The binder covered a helical face of the target, a hemerythrin-like domain-containing protein from Rhodoferax, where exposed hydrophobic side chains lay among charged ones, many of them glutamates. Nothing was tested in an assay: the structures and all effects on binding were model predictions.

Target sequence: MPTPPDSSSAALIEHILNTFHEGHRRDLPALINLARQLPTTGAAPSFADELQALMLDLEAHMFKEEMRLFPMMEQGGNTLIGLLINDMEQEHARHSQHTPQMTARLAALQVPPDHQTTLNALRTGWQAFLDELAQHVAAEDNGLFLMFKTPDTDV

Starting binder, 65 residues: MSEEFEPLTPAESAKVLAFLEKHARKNPVAARYLAYFLKHPDDPEFFNPLGVRWMRRRIRRYNAQ

In silico complex, binder last:
């Protein structure tokens, strides 16, 4: 098996779980709650609906990592790990494709004055979530996943 | 290989459910997995023998903190 360093991949997996997976699970419901407080424009889906869909998609994504990929990595990988990594990278790309559109929608959103504080909190929290998501994806795509895709670069 | 990613057998599913229900009251990781298990008990993308063993160890380590 290529020589993933046991302690460095295990440490990175723990970092991803405790920082990014747990953070998204804490923070997305809070953003959904803020978004649900805003008046709707009448058009479906609402921004809150889009956040809910993103949360469900990201949860399914993270559970696949936790129940399939990370356990496989703990065993040192196998001949199929590249396919699973490719699937996860494609899901990361899909998230990156959709989040700019959500950002633009949120930036254009107008609310009555008594909702402006909630909208400002939602905008701030959304940007913080995007920053964390980018760090999460980078830690996986540019760190953890490379440990299992390139067997002869570092021994 | 196929065994590691097969759906759980009925006996395995019952043990997973009992384990998750036992731990979910005090363990937020277990509570989250229980919610997902109730939605996806036979889907190997979410629950399979390898992942269950890893999940059990992770939940027990959380309890030991």
């Amino acid at each position: 098996m290529p020589t993933p360093p046991d302690s460095s991949s295990a440490a990175l997996i723990e970092h991803i779980l405790n920082t990014f997976h747990e953070g998204h699970r804490r923070d997305l419901p809070a953003l959904i709650n803020l978004a649900r407080q805003l008046p709707t424009t009448g058009a479906a889906p609402s921004f809150a609906d889009e956040l809910q869909a993103l949360m469900l998609d990201l949860e399914a994504h993270m559970f696949k990592e936790e129940m399939r990929l990370f356990p496989m990595m703990e065993q040192g990988g196998n001949t199929l790990i590249g396919l699973l990594i490719n699937d996860m990278e494609q899901e990361h790309a899909r998230h990156s494709q959709h989040t700019p559109q959500m950002t633009a929608r949120l930036a254009a959103l107008q609310v009555p004055p008594d909702h402006q504080t909630t909208l400002n909190a939602l905008r701030t929290g959304w940007q913080a979530f995007l920053d964390e998501l980018a760090q999460h994806v980078a830690a996986e795509d540019n760190g953890l996943f490379l440990m299992f895709k390139t067997p002869d670069t570092d021994v | 290989m196929s065994e590691e990613f097969e759906p759980l057998t009925p006996a395995e599913s019952a043990k997973v459910l009992a384990f998750l229900e036992k731990h979910a009251r005090k363990n937020p990781v277990a509570a989250r997995y229980l919610a997902y298990f109730l939605k996806h008990p036979d889907d190997p993308e979410f629950f399979n023998p390898l992942g269950v063993r890893w999940m059990r160890r992770r939940i027990r380590r959380y309890n030991a903190q």

The binder met this face with its second and third helices, the loop between them and its N-terminal loop. Each round mutated the best design so far and was judged against it.

Round 1 changed E to Y at position 4, Y to M at position 36 and G to L at position 51. The result was a large predicted loss, and the complex could not be modelled reliably. Binder Y36 had rested against target E59 and F63 and hydrogen-bonded to the backbone of A60, a bond methionine's side chain cannot make. Binder E4 had only grazed target Q75, and G51 target M67 and P71. Leucine may have crowded the latter site, but no single cause could be isolated.

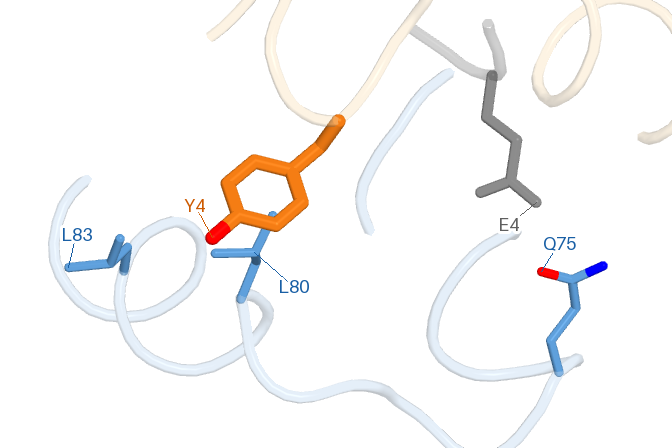
E to Y at position 4 near target Q75, L80 and L83, overlaid on the earlier pose, with the old side chain gray, the new one orange and target residues blue. Only one of the repeated predictions is pictured each time, with dashes for its possible hydrogen bonds; the text follows the consensus of the predictions, so the two can differ.

Round 2 introduced M to V at position 1, F to Y at position 46 and W to F at position 54, which together were predicted to strengthen binding. In the third helix, binder F54 gave up tryptophan's contact with target E66 and its hydrogen bond to E74, but kept F70, P71 and E74 as neighbours and reached L17. A plain phenyl ring may have suited this largely hydrophobic patch. Binder Y46 stayed against target F63 while leaving A60, and position 1 made no lasting contact. All three mutations were carried forward.

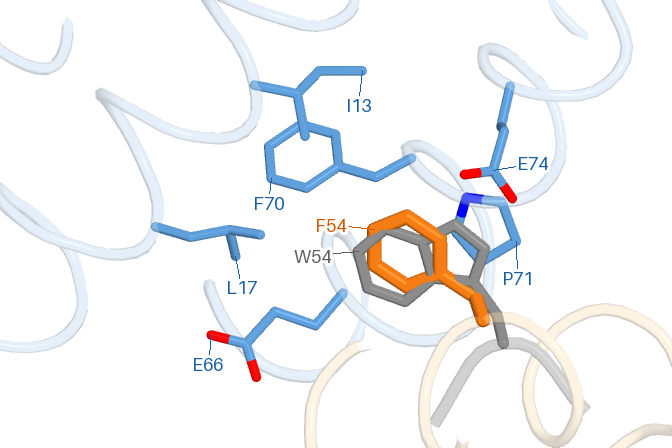
W to F at position 54, beside target L17, F70, P71 and E74.

Round 3 combined F to Q at position 5, R to K at position 32 and F to L at position 54, and was predicted to diminish binding sharply. No dependable binding arrangement emerged. The binder had surrendered two rings, F54 and F5, the latter lying against target R68, M72 and L84. Lost hydrophobic contact was a plausible cause, although shortening binder R32 could also have disturbed its salt bridge to target E22.

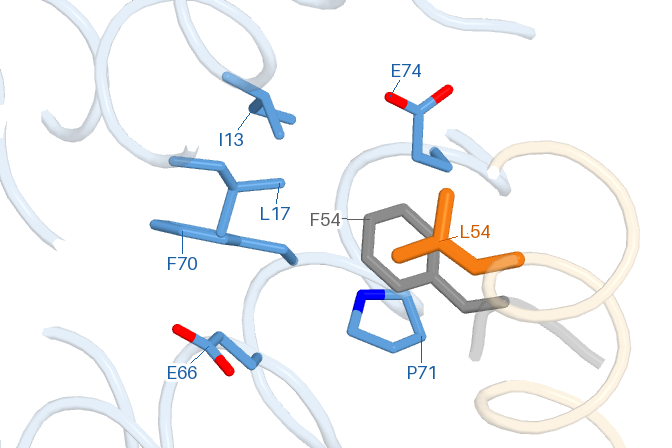
F to L at position 54, among target L17, F70, P71 and E74.

In round 4, L to Y at position 50, R to I at position 58 and R to Y at position 61 brought a large predicted loss, leaving the binder's placement uncertain. Binder R58 had formed salt bridges with target E22 and E66, and R61 with E14; neither replacement carried the necessary charge. Tyrosine may also have been too bulky where binder L50 met target P71, M72 and Q75.

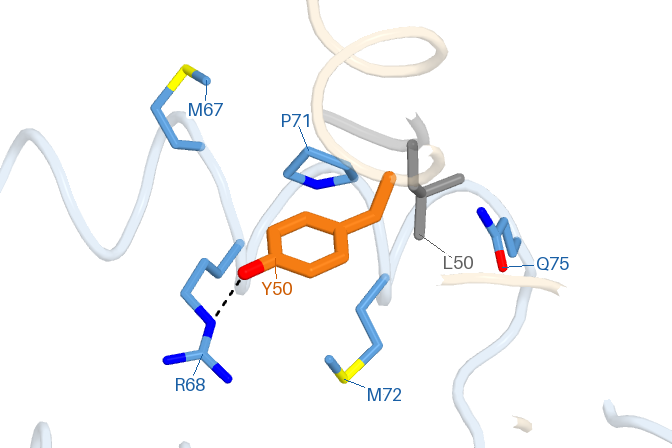
L to Y at position 50, near target P71, M72 and Q75.

Round 5 changed R to D at position 32 and Y to W at position 36, both in the second helix, for a predicted gain. The broader ring of binder W36 covered target A60 as well as E59 and F63. Binder D32 lost the bridge to target E22, but replaced a positive charge beside target R25 with a negative one, at the price of lying near E59. Wider coverage or relief of repulsion could have been responsible, and both mutations were kept.

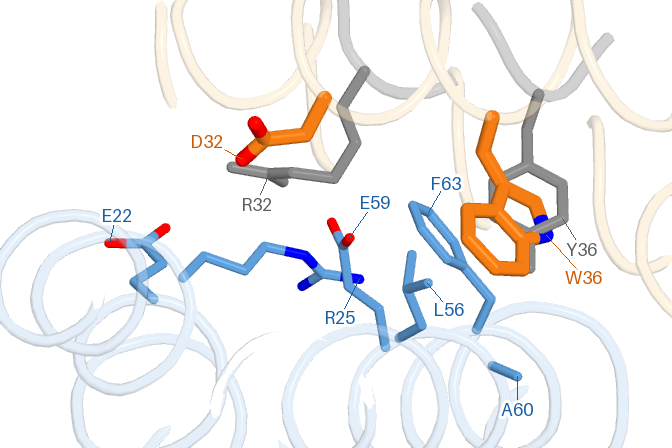
Y to W at position 36 and R to D at position 32, with target E22, R25, E59, A60 and F63.

Round 6 made one mutation, Y to R at position 62, and it was predicted to boost binding. The tyrosine had had no stable partner, whereas the arginine reached from the third helix to form a salt bridge with target E22. This added charge pair probably explained the gain, and the variant became the best design so far.

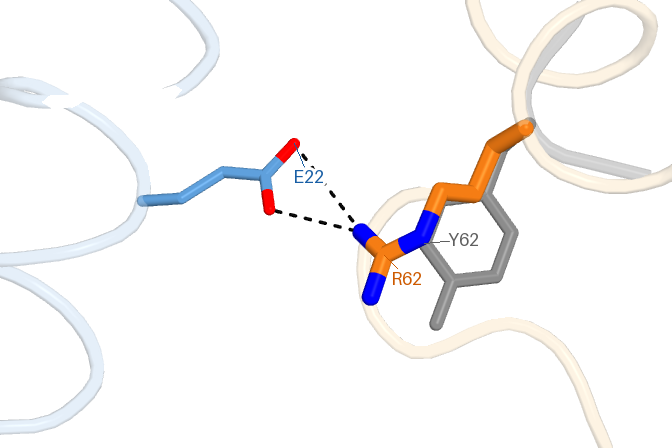
Y to R at position 62, next to target E22.

In round 7, F to V at position 54 was predicted to weaken binding greatly, and the model could no longer place the binder with confidence. Valine was probably too short to span target L17, F70, P71 and E74, and it also favors helices less. Since tryptophan and phenylalanine had both supported an interface, the site appeared to need a large ring.

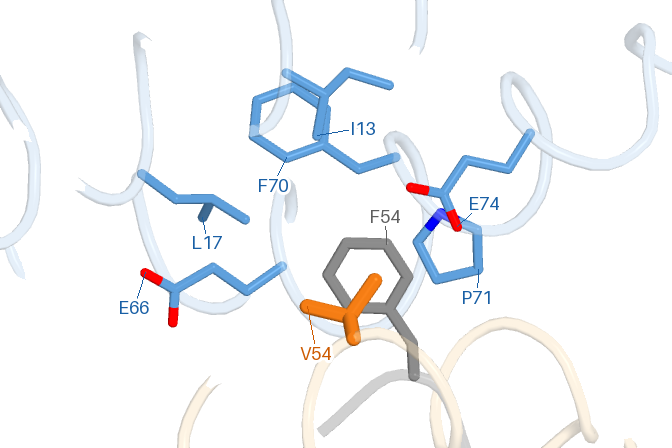
F to V at position 54, facing target L17, F70, P71 and E74.

Round 8 substituted R to K at position 61, giving a predicted loss. Lysine retained the salt bridge to target E14, but elsewhere binder E45 parted from target K64, and binder Y46 from A60. Arginine's broader charged group may have held the binder in a better position, though the local contact did not explain the difference.

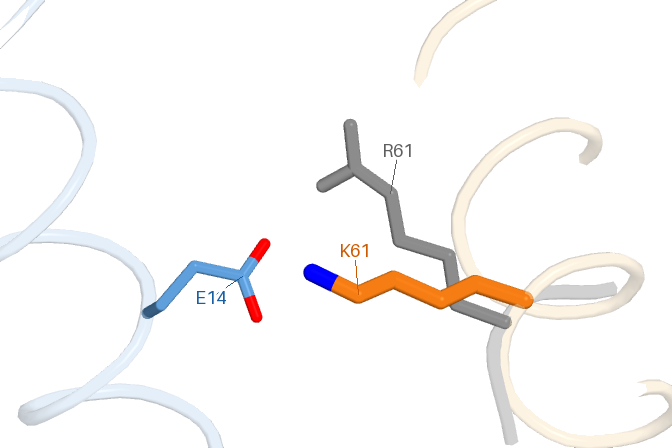
R to K at position 61, opposite target E14.

Round 9 paired E to S at position 4 with R to K at position 57, and was predicted to diminish binding. Position 4 had no persistent contact in either form, and binder K57 still bridged to target E74. Binder Y46 again left target A60, but the contacts offered no clear explanation.

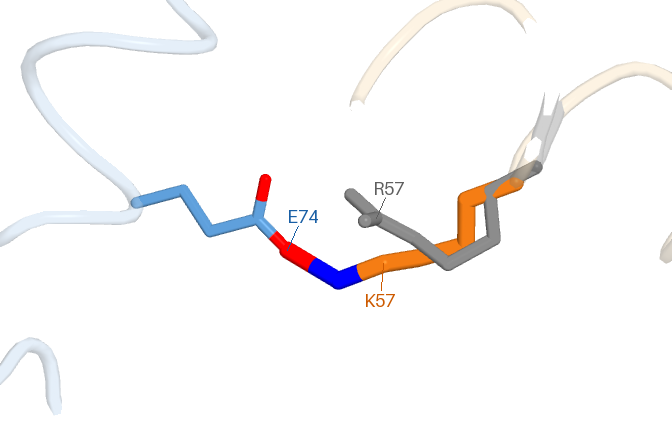
R to K at position 57, opposite target E74.

Round 10 changed Y to E at position 46, with a large predicted loss. The binder's tyrosine had lain across target A60, F63 and K64, whereas glutamate only brushed the surface, and the neighbouring binder E45 lost its bridge to target K64. Even with target lysine and arginine nearby, an acid seemed a poor substitute for a hydrophobic ring.

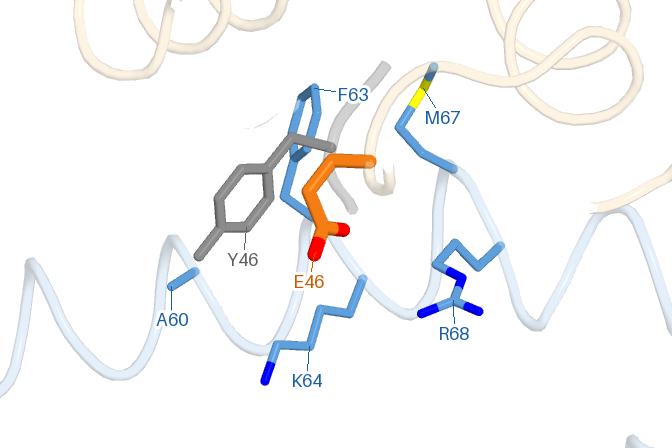
Y to E at position 46, near target A60, F63, K64 and R68.

In round 11, Y to W at position 33 and R to K at position 53 were predicted to weaken binding substantially. Binder W33 preserved the contacts with target F63, E66 and M67, including the hydrogen bond to E66, while position 53 lost only a marginal contact with target Q75. However, binder R58 no longer bridged to target E66, perhaps because the larger ring disturbed that shared partner.

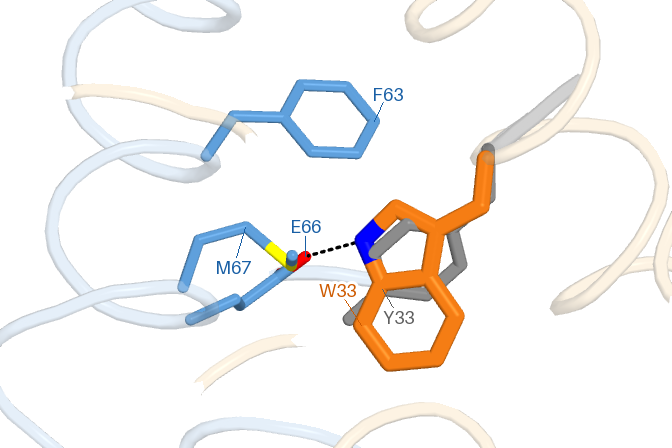
Y to W at position 33, against target F63, E66 and M67.

Round 12 combined F to E at position 5, Y to H at position 33 and R to K at position 57. A large predicted loss followed, without a trustworthy model of the complex. Binder F5 had covered target R68 and M72, and Y33 had covered target F63, E66 and M67. Both replacements were more polar and offered less hydrophobic surface, while the lysine had already featured in a loss.

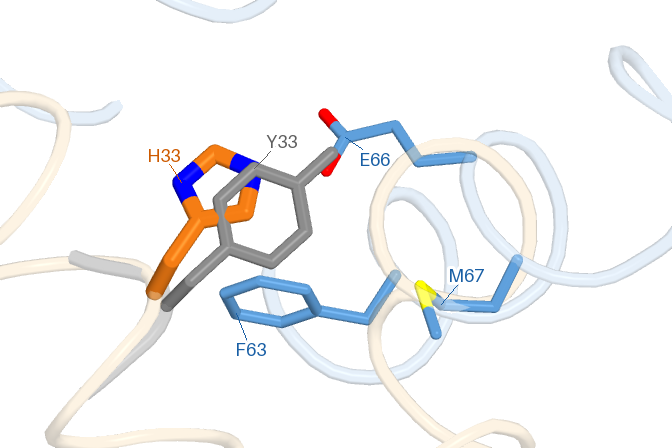
Y to H at position 33, overlaid on the earlier pose beside target F63, E66 and M67.

Round 13 joined F to E at position 5 with R to K at position 61, and was predicted to diminish binding severely. The binder's position was again unresolved. The lysine alone had cost less and left the interface standing, which pointed toward removal of the ring from target R68 and M72.

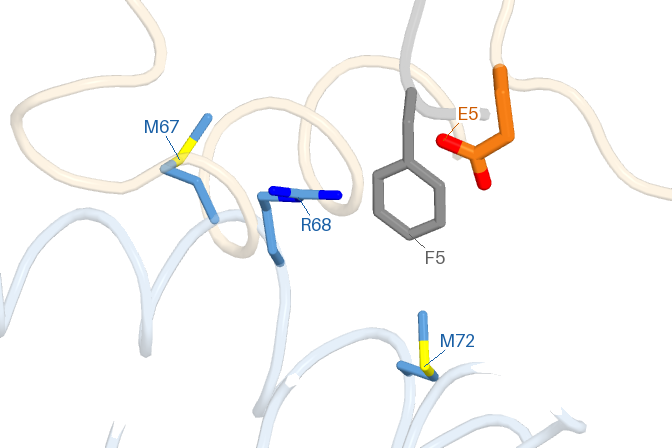
F to E at position 5, overlaid on the earlier pose near target M67, R68 and M72.

In round 14, F to E at position 5 and P to A at position 7 produced a large predicted loss and no reliable complex. Binder P7 had made no lasting target contact, so the missing phenylalanine was the likelier cause, although removing proline could have loosened the loop.

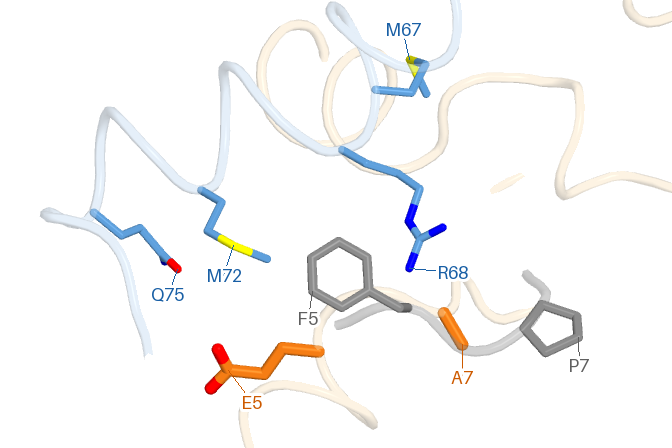
F to E at position 5 and P to A at position 7, overlaid on the earlier pose near target R68, M72 and Q75.

Round 15 brought together F to E at position 5, Y to H at position 33 and R to K at position 61, which were predicted to weaken binding greatly. Here the contacts could be read. Binder E5 held no target residue, suggesting that possible attraction to target R68 did not replace the ring. Binder H33 touched target F63, M67 and R68 but lost the hydrogen bond to E66. Binder K61 kept target E14 and added a hydrogen bond to N18, evidently too little to compensate.

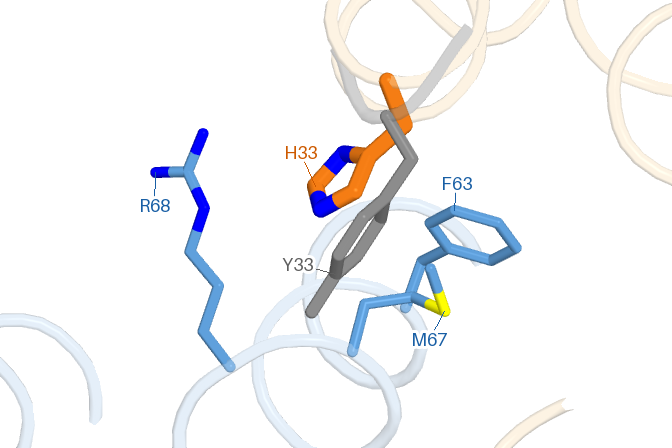
Y to H at position 33, with the old binder overlaid on the new pose beside target F63, M67 and R68.

Round 16 changed E to S at position 4 and F to E at position 5, for a large predicted loss with no well-defined placement. Binder E4 had lacked a stable partner, and its serine replacement had been compatible with an interface in round 9. This again implicated the lost contact with target R68 and M72.

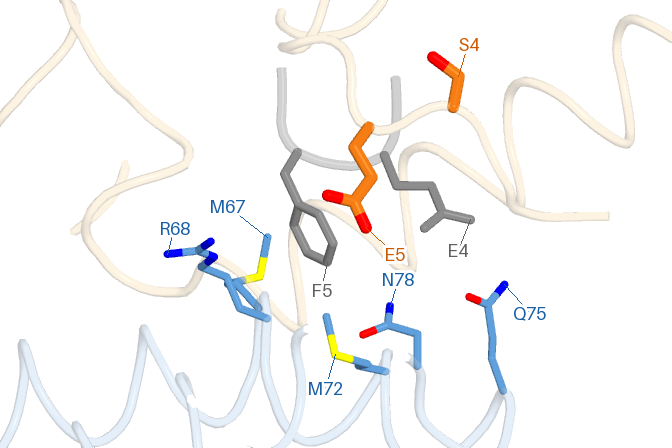
F to E at position 5 and E to S at position 4, overlaid on the earlier pose near target R68, M72 and Q75.

In round 17, W to Y at position 36 and R to Y at position 57 were predicted to diminish binding sharply, and the modelled arrangement became unreliable. The first mutation shrank the ring over target E59, A60 and F63; the second removed the charge paired with target E74. Earlier designs had accommodated binder Y36, making the salt bridge the stronger suspect.

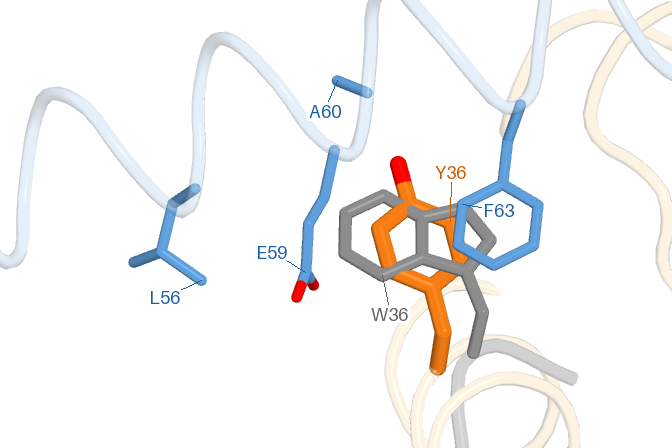
W to Y at position 36, overlaid on the earlier pose near target E59, A60 and F63.

Round 18 introduced E to R at position 45, Y to H at position 46 and R to F at position 62, and gave a large predicted loss. Binder E45 had bridged to target K64 and R68, whereas R45 set a like charge beside R68. Binder H46 left target A60, F63 and K64 and merely skimmed M67, while binder F62 lost the bridge to target E22. Any of these could have contributed.

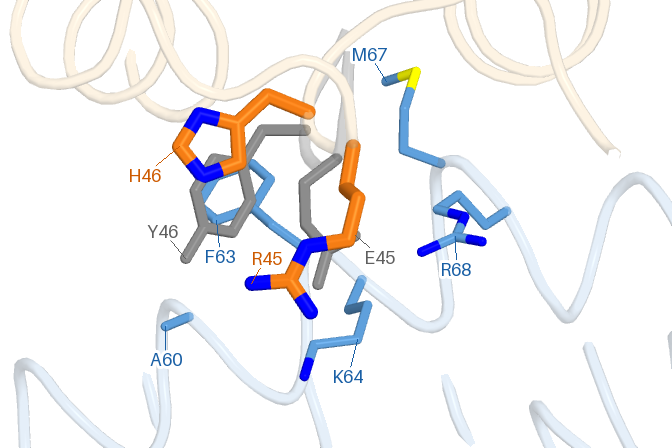
E to R at position 45 and Y to H at position 46, with target A60, F63, K64, M67 and R68.

The best design overall was that of round 6, which retained the mutations of rounds 2 and 5. It had a confidently modelled interface and was predicted to bind far more strongly than the starting design.

Final binder: VSEEFEPLTPAESAKVLAFLEKHARKNPVAADYLAWFLKHPDDPEYFNPLGVRFMRRRIRRRNAQ

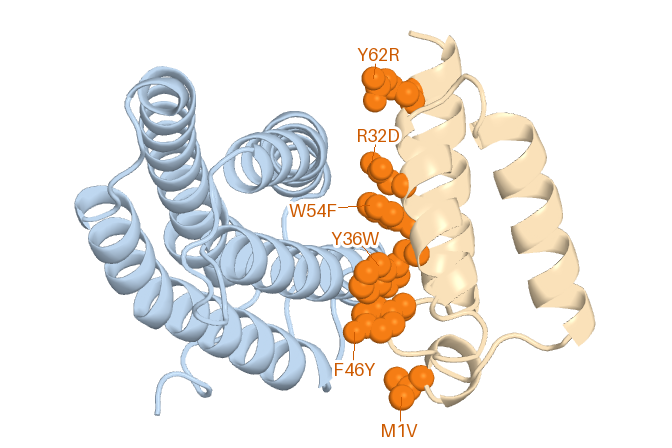
The whole final complex, with the target pale blue, the binder pale orange and side chains that differ from the start as orange spheres.

The predictions favored aromatic side chains over the target's hydrophobic patches: binder F54 against target L17, F70 and P71, binder Y33, W36 and Y46 around target F63, and binder F5 against target R68 and M72. Around these they favored complementary charges, with binder arginines 57, 58, 61 and 62 facing target E74, E66, E14 and E22, and binder D32 and E45 near target R25 and K64, respectively. The clearest things to avoid, each tested alone, were a small side chain at position 54, an acid at 46 and lysine at 61. Combined mutations also argued, less directly, against polar residues at position 5, a different ring at 33 and removal of the binder's salt bridges at 45, 57 and 58.